How does a binder grip a site that is oily in the middle and polar at its edges? The target, elongation factor 1-beta from a Thermoproteota archaeon, offers phenylalanine, leucine and valine side chains alongside acidic groups and bare backbone. Our binder is a nanobody, numbered sequentially along its chain, as is the target. Nothing here is measured in a laboratory: all structures and effects are computed predictions.

Target sequence: MGKVIVVAKVLPSDLSINLENLYQEVKSNLPENIELKGYKIEPVAFGLNSLKLFFAIPDNLEGGTSKIEEFLMKIKGIEQVEIEFISLL

Starting nanobody: QVQLVESGGGLVQAGDSLTLSCAASGRTTGRYDYGWFRQHPGKEREFVASILSIGNITYYADSVKGRFTISRDDVKNMVYLQMNSLKPEDTAVYYCAAHLHEDEGGVRVQKEYWGQGTQVTVSS

Here is the predicted structure of the unmutated complex.
């Protein structure tokens, strides 16, 4: 059984939110069987940035990307989560 | 290219409400995020509000939170700024802006477009 890479795009709830701090909050609260491989901060528009998170999960993880979405939506300061890509390792 | 034309500015009293409109025309079929900016006399343009194409998610400058509301109508290609509880310090030229997200051969291309501005004057 292999792993899959899941790319999640995160938008903050407010422009004042520091996305580096948001990444650290995610990293510190990872659920079991979900690895965080990296991140990027990318401009969107008009001074807004997004946080891209690169997760690795087992390809047989029950719930799949829904577990990632549920986890992320519990983090204070996250307004929206979008799963962009799912790729096999 | 998209053209942006603002309207709805004018002279009002403190405490009044005003709605600004921005009509987008031309090539309106892209993924556009919209924003409102303002420029006070003798100062640099400052961010007021934005609305994303995705989820219609909105963001506001602290100085207008709770008083201003941005909205969009993609059928009519209109962007609105509802301004309530206006203050003399809201006096400025208000600009509509559009940010186009394009992909060109796997490379993202960013383009910004601006309207001519509409004057809002709030007397005490």

Each design is compared with the parent sequence, the best one so far.

## Design 1: position 59

The binder's Tyr59, in CDR2, hydrogen-bonds to the backbone of target Pro12 and rests against Asp14, Leu15 and Leu48. What is the verdict on Tyr59→Glu? Very unfavourable, with far weaker predicted binding. The model finds no convincing complex. Glutamate probably fails to cover the leucines, and it brings negative charge near Asp14.

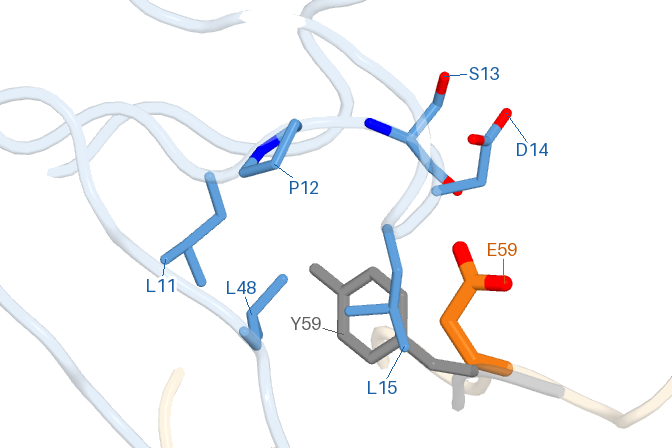
Tyr59→Glu beside target Pro12, Asp14, Leu15 and Leu48, with the old side chain gray, the new one orange and target residues blue. Dashes in these pictures mark polar contacts in a single prediction; the text counts only contacts that most of the models share.

## Design 2: position 34

Tyr34, in the binder's CDR1, only grazes target Phe46. How would binding shift with Tyr34→Pro? It is predicted to weaken greatly, with no reliable docking. So faint a contact cannot explain this; proline may distort the backbone and undermine the fold.

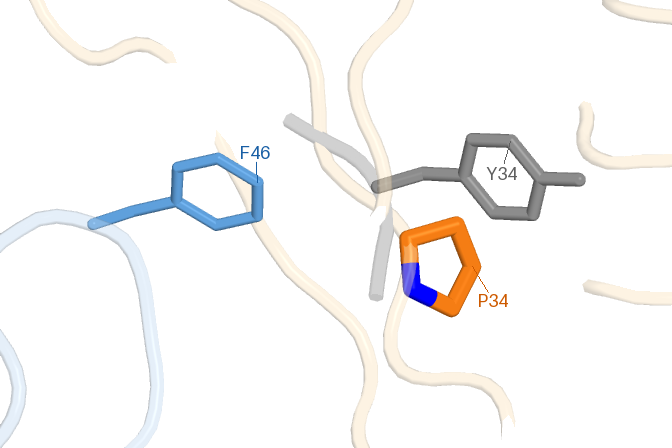
Tyr34→Pro near target Phe46.

## Design 3: position 97

The binder's Ala97, in CDR3, lies against target Phe46. Does binding get worse or better with Ala97→Leu? Worse, the model predicts. Leucine still touches Phe46 but finds no new partner, so its extra bulk may simply crowd the ring.

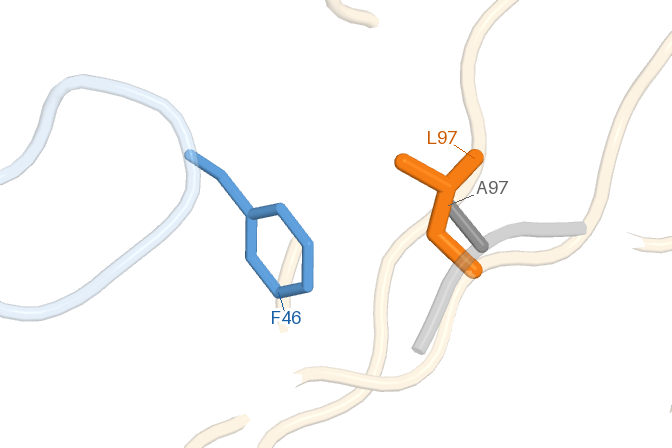
Ala97→Leu against target Phe46.

## Design 4: position 50

Ser50, in the binder's CDR2, hardly reaches target Phe46. Is Ser50→Met bad news? No, it is good news for predicted binding, and this becomes the parent sequence. Methionine contacts target Leu15, Phe46 and Leu48, and its flexible, nonpolar chain probably fills a gap between them. Phe46 also loses contact with the binder's Phe47 and gains one with its Glu112.

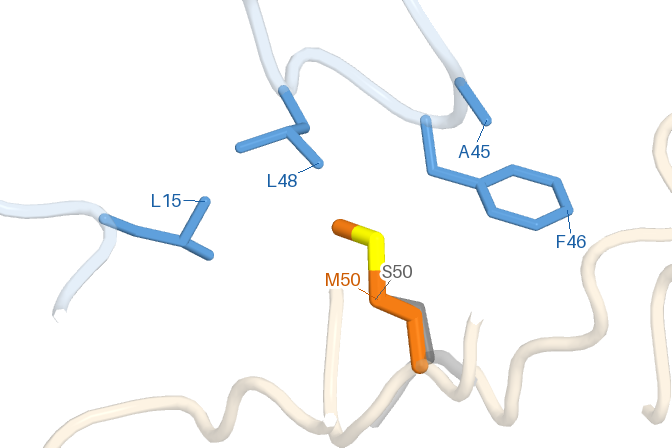
Ser50→Met among target Leu15, Ala45, Phe46 and Leu48.

## Design 5: position 35

The binder's Gly35, in CDR1, just brushes target Phe46. Should we rate Gly35→Leu positive, negative or null for affinity? Strongly negative, by prediction. No dependable binding arrangement emerges, which suggests too little room here for leucine.

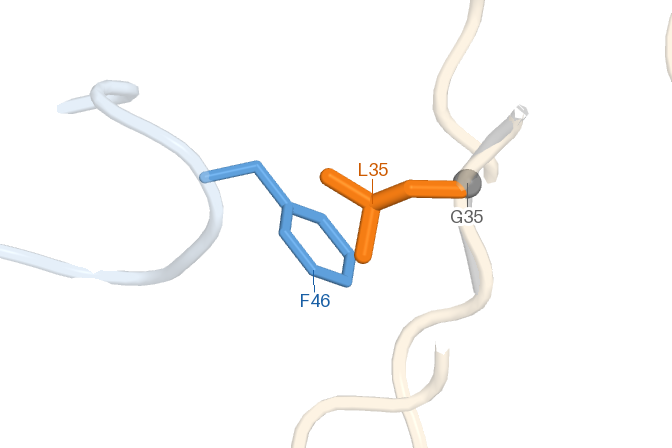
Gly35→Leu, overlaid on the parent complex near target Phe46.

## Design 6: position 59

The binder's Tyr59 still meets target Pro12, Asp14, Leu15 and Leu48. Would Tyr59→Trp be expected to raise or lower binding? Lower it sharply, and the model cannot settle on a complex. Aromatic character is apparently not enough: tryptophan is larger and lacks tyrosine's hydroxyl, the likely donor to the Pro12 backbone.

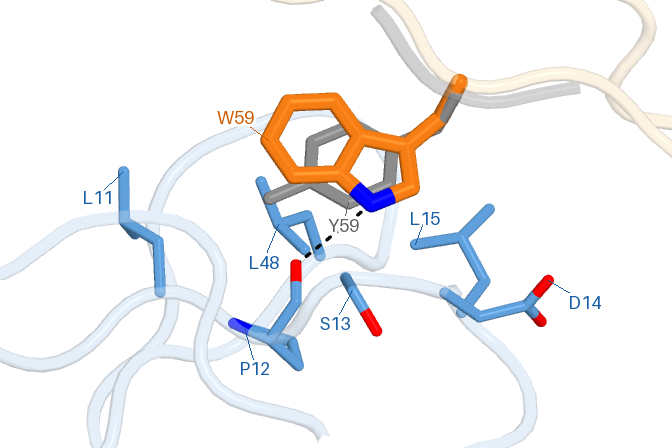
Tyr59→Trp beside target Pro12, Asp14, Leu15 and Leu48.

## Design 7: position 35

Return to the binder's Gly35, at the fringe of target Phe46. What is the verdict on Gly35→Asp? Predicted binding is far weaker, without a trustworthy complex. As with leucine, space may be short, and burying a charge beside a phenyl ring would add to the cost.

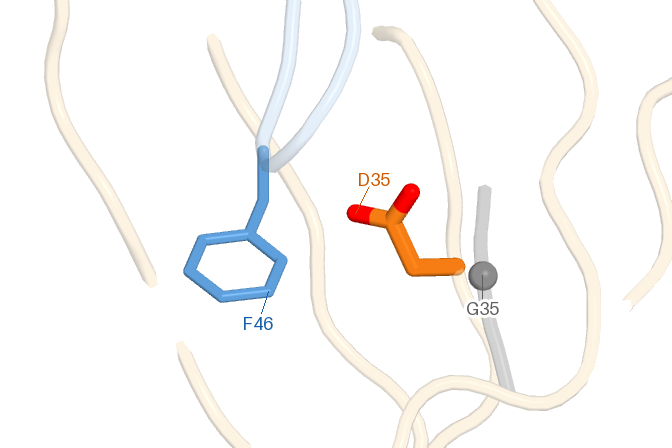
Gly35→Asp near target Phe46.

## Design 8: positions 33 and 57

The binder's Asp33, in CDR1, touches target Ala45, while Ile57, in CDR2, leans on target Glu79 and Gln80. How would binding shift with Asp33→Glu plus Ile57→Arg? It is predicted to weaken. Glu33 keeps the Ala45 contact, and Arg57 forms a salt bridge with Glu79 and a hydrogen bond to Gln80. Such bonds may not repay the cost of displacing water, but we cannot assign the loss to either substitution alone.

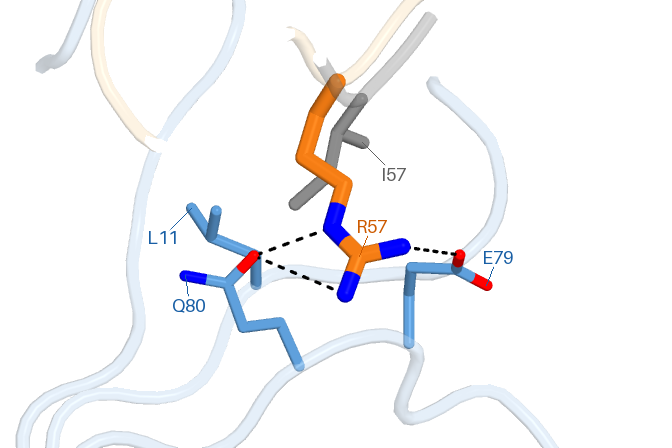
Ile57→Arg beside target Leu11, Glu79 and Gln80.

## Design 9: positions 59 and 112

The binder's Tyr59 spans target Pro12, Asp14, Leu15 and Leu48, and its Glu112, in CDR3, adjoins target Phe46. Is binding worse or better with Tyr59→Trp plus Glu112→Met? Much worse in the prediction, with no credible docking. Tryptophan already does this by itself, so we learn little about methionine except that it offers no rescue.

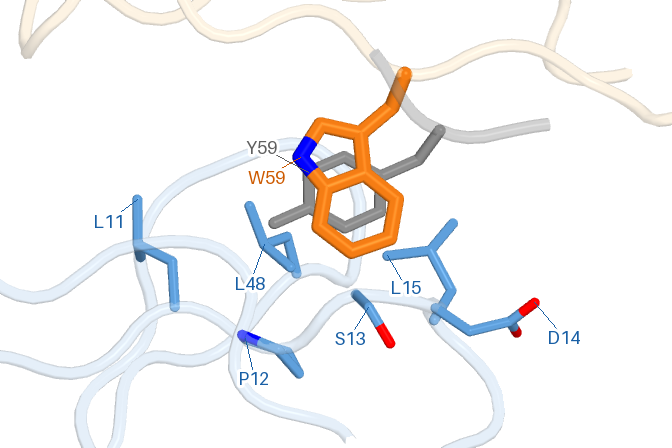
Tyr59→Trp beside target Pro12, Asp14, Leu15 and Leu48.

## Design 10: position 57

Consider the binder's Ile57 alone, against target Glu79 and Gln80. Is Ile57→Gln bad news? Yes, predicted binding falls. Glutamine keeps Glu79 but loses Gln80. Even polar residues have hydrocarbon stems, and a nonpolar neighbour may fit these better.

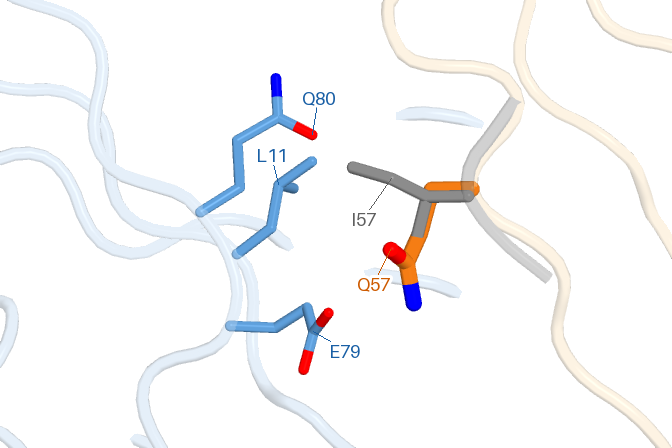
Ile57→Gln beside target Leu11, Glu79 and Gln80.

## Design 11: position 57

Starting again from the binder's Ile57 on target Glu79 and Gln80, is Ile57→Leu positive, negative or null? Essentially null for predicted affinity, so the parent sequence keeps isoleucine. Leucine holds both contacts and adds target Leu11. Nonpolar bulk of this size seems to matter more than its branching.

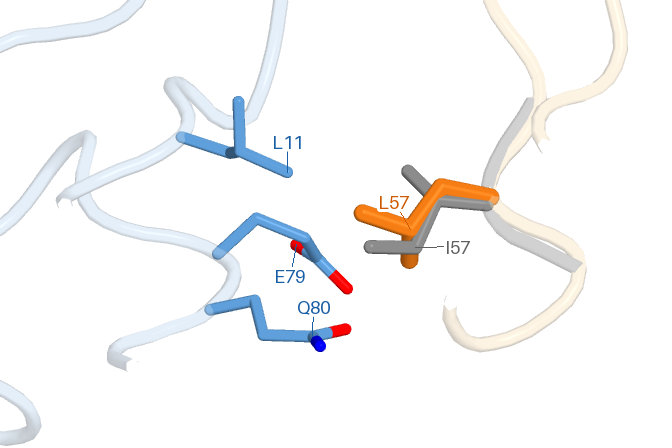
Ile57→Leu beside target Leu11, Glu79 and Gln80.

## Design 12: position 50

The binder's Met50 nestles among target Leu15, Phe46 and Leu48. Would Met50→Trp raise or lower binding? It is expected to lower it steeply, and no secure complex appears. A space that accepts pliable methionine probably cannot take a broad, rigid double ring.

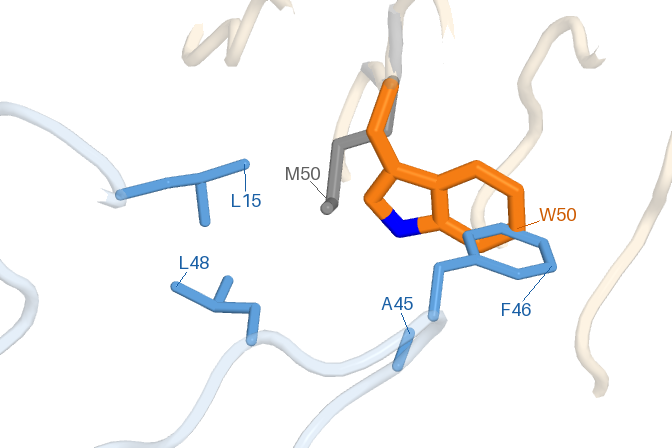
Met50→Trp, overlaid on the parent complex among target Leu15, Ala45, Phe46 and Leu48.

## Design 13: positions 99 and 112

His99, in the binder's CDR3, hydrogen-bonds to the backbone of target Val44 and touches Ala45 and Phe46; binder Glu112 also meets Phe46. What is the verdict on His99→Ala plus Glu112→Phe? Very unfavourable for predicted binding. Both new residues contact Phe46, but position 99 loses Val44 and Ala45. The binder's Gln110 takes up a bond to the Val44 backbone, and its Ile57 slips off target Glu79. Losing histidine's fit is one plausible cause and crowding by phenylalanine another; this design cannot separate them.

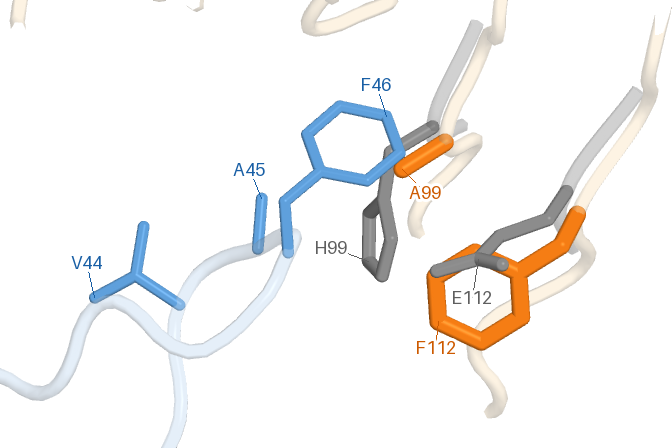
His99→Ala and Glu112→Phe around target Val44, Ala45 and Phe46.

## Design 14: positions 35 and 101

The binder's Gly35 skims target Phe46, and its His101, in CDR3, rests on target Val44. How would binding shift with Gly35→Ala plus His101→Trp? It is predicted to strengthen, and both pass into the parent sequence. Ala35 presses on Phe46, Trp101 lies against target Pro43 and hydrogen-bonds to the Val44 backbone, and binder Met50 now reaches target Ala45. A methyl group may fit where leucine and aspartate do not, while tryptophan offers both a broad face and a hydrogen-bond donor. Either or both could account for the gain.

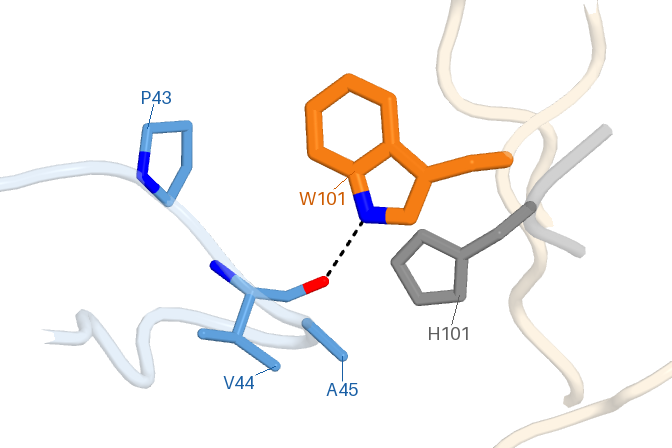
His101→Trp beside target Pro43, Val44 and Ala45.

## Design 15: position 55

Gly55, in the binder's CDR2, has no lasting contact with the target. Is binding worse or better with Gly55→Lys? Better, as modelled, and lysine joins the parent sequence. It lies along target Gln80, probably extending the interface. Its charge may also suit the nearby acidic residues, although no salt bridge appears.

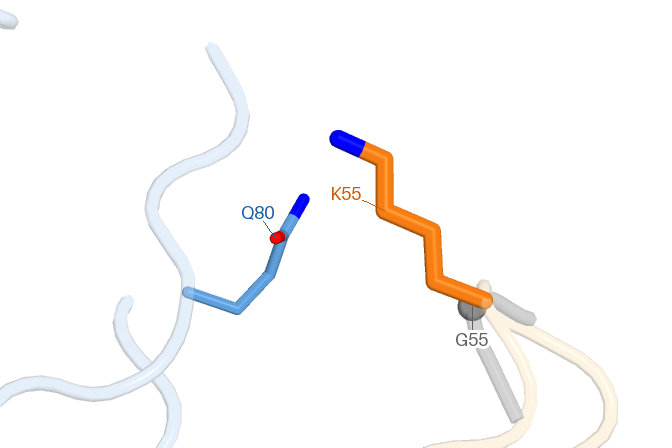
Gly55→Lys beside target Gln80.

## Design 16: position 52

The binder's Leu52, in CDR2, sits against target Leu48. Is Leu52→Ala bad news? Yes, predicted binding weakens, so leucine stays. Alanine keeps no stable target contact and is presumably too short to cover Leu48.

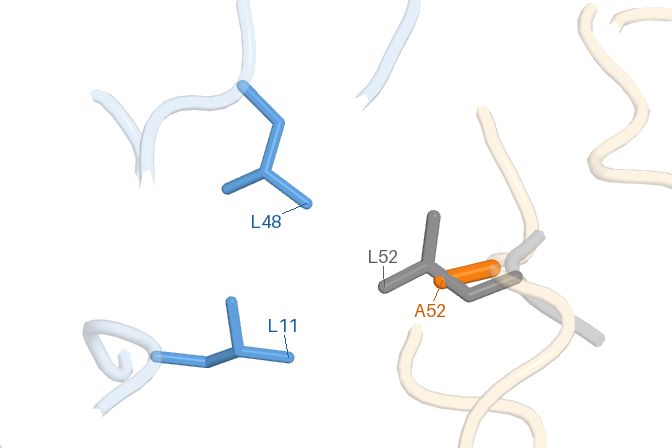
Leu52→Ala near target Leu11 and Leu48.

## What this target wants

The best design overall carries Gly35→Ala, Ser50→Met, Gly55→Lys and His101→Trp. Its interface is confidently modelled, and its predicted binding is far better than that of the starting nanobody.

Final sequence: QVQLVESGGGLVQAGDSLTLSCAASGRTTGRYDYAWFRQHPGKEREFVAMILSIKNITYYADSVKGRFTISRDDVKNMVYLQMNSLKPEDTAVYYCAAHLWEDEGGVRVQKEYWGQGTQVTVSS

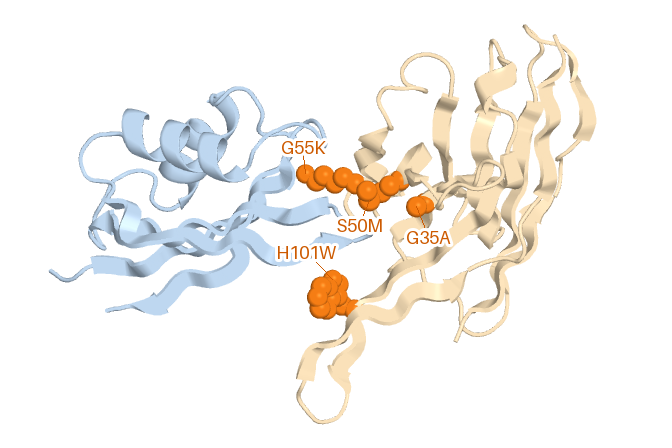
The final complex, with the target pale blue, the binder pale orange and side chains that differ from the start as orange spheres.

The predictions favor a closely fitted enclosure for target Phe46. The binder builds it from small residues at 35 and 97, flexible methionine at 50, and Phe37, His99 and Glu112. Target Leu15 and Leu48 want nonpolar cover, shared among binder Phe47, Met50, Leu52 and Tyr59.

Around this centre, the predictions favor rings that both pack and bond to the target's backbone: tyrosine at 59 for Pro12 and, though tested only together with Ala35, tryptophan at 101 for Val44. At the rim they favor isoleucine or leucine at 57 and lysine at 55, while binder Lys65 keeps its salt bridge to target Asp14.

They argue against leucine at 35 or 97, tryptophan at 50 or 59, acids at 35 or 59, proline at 34, glutamine at 57 and shortening Leu52. On this surface, fitting the available space appears to count for more than adding bulk or polar bonds.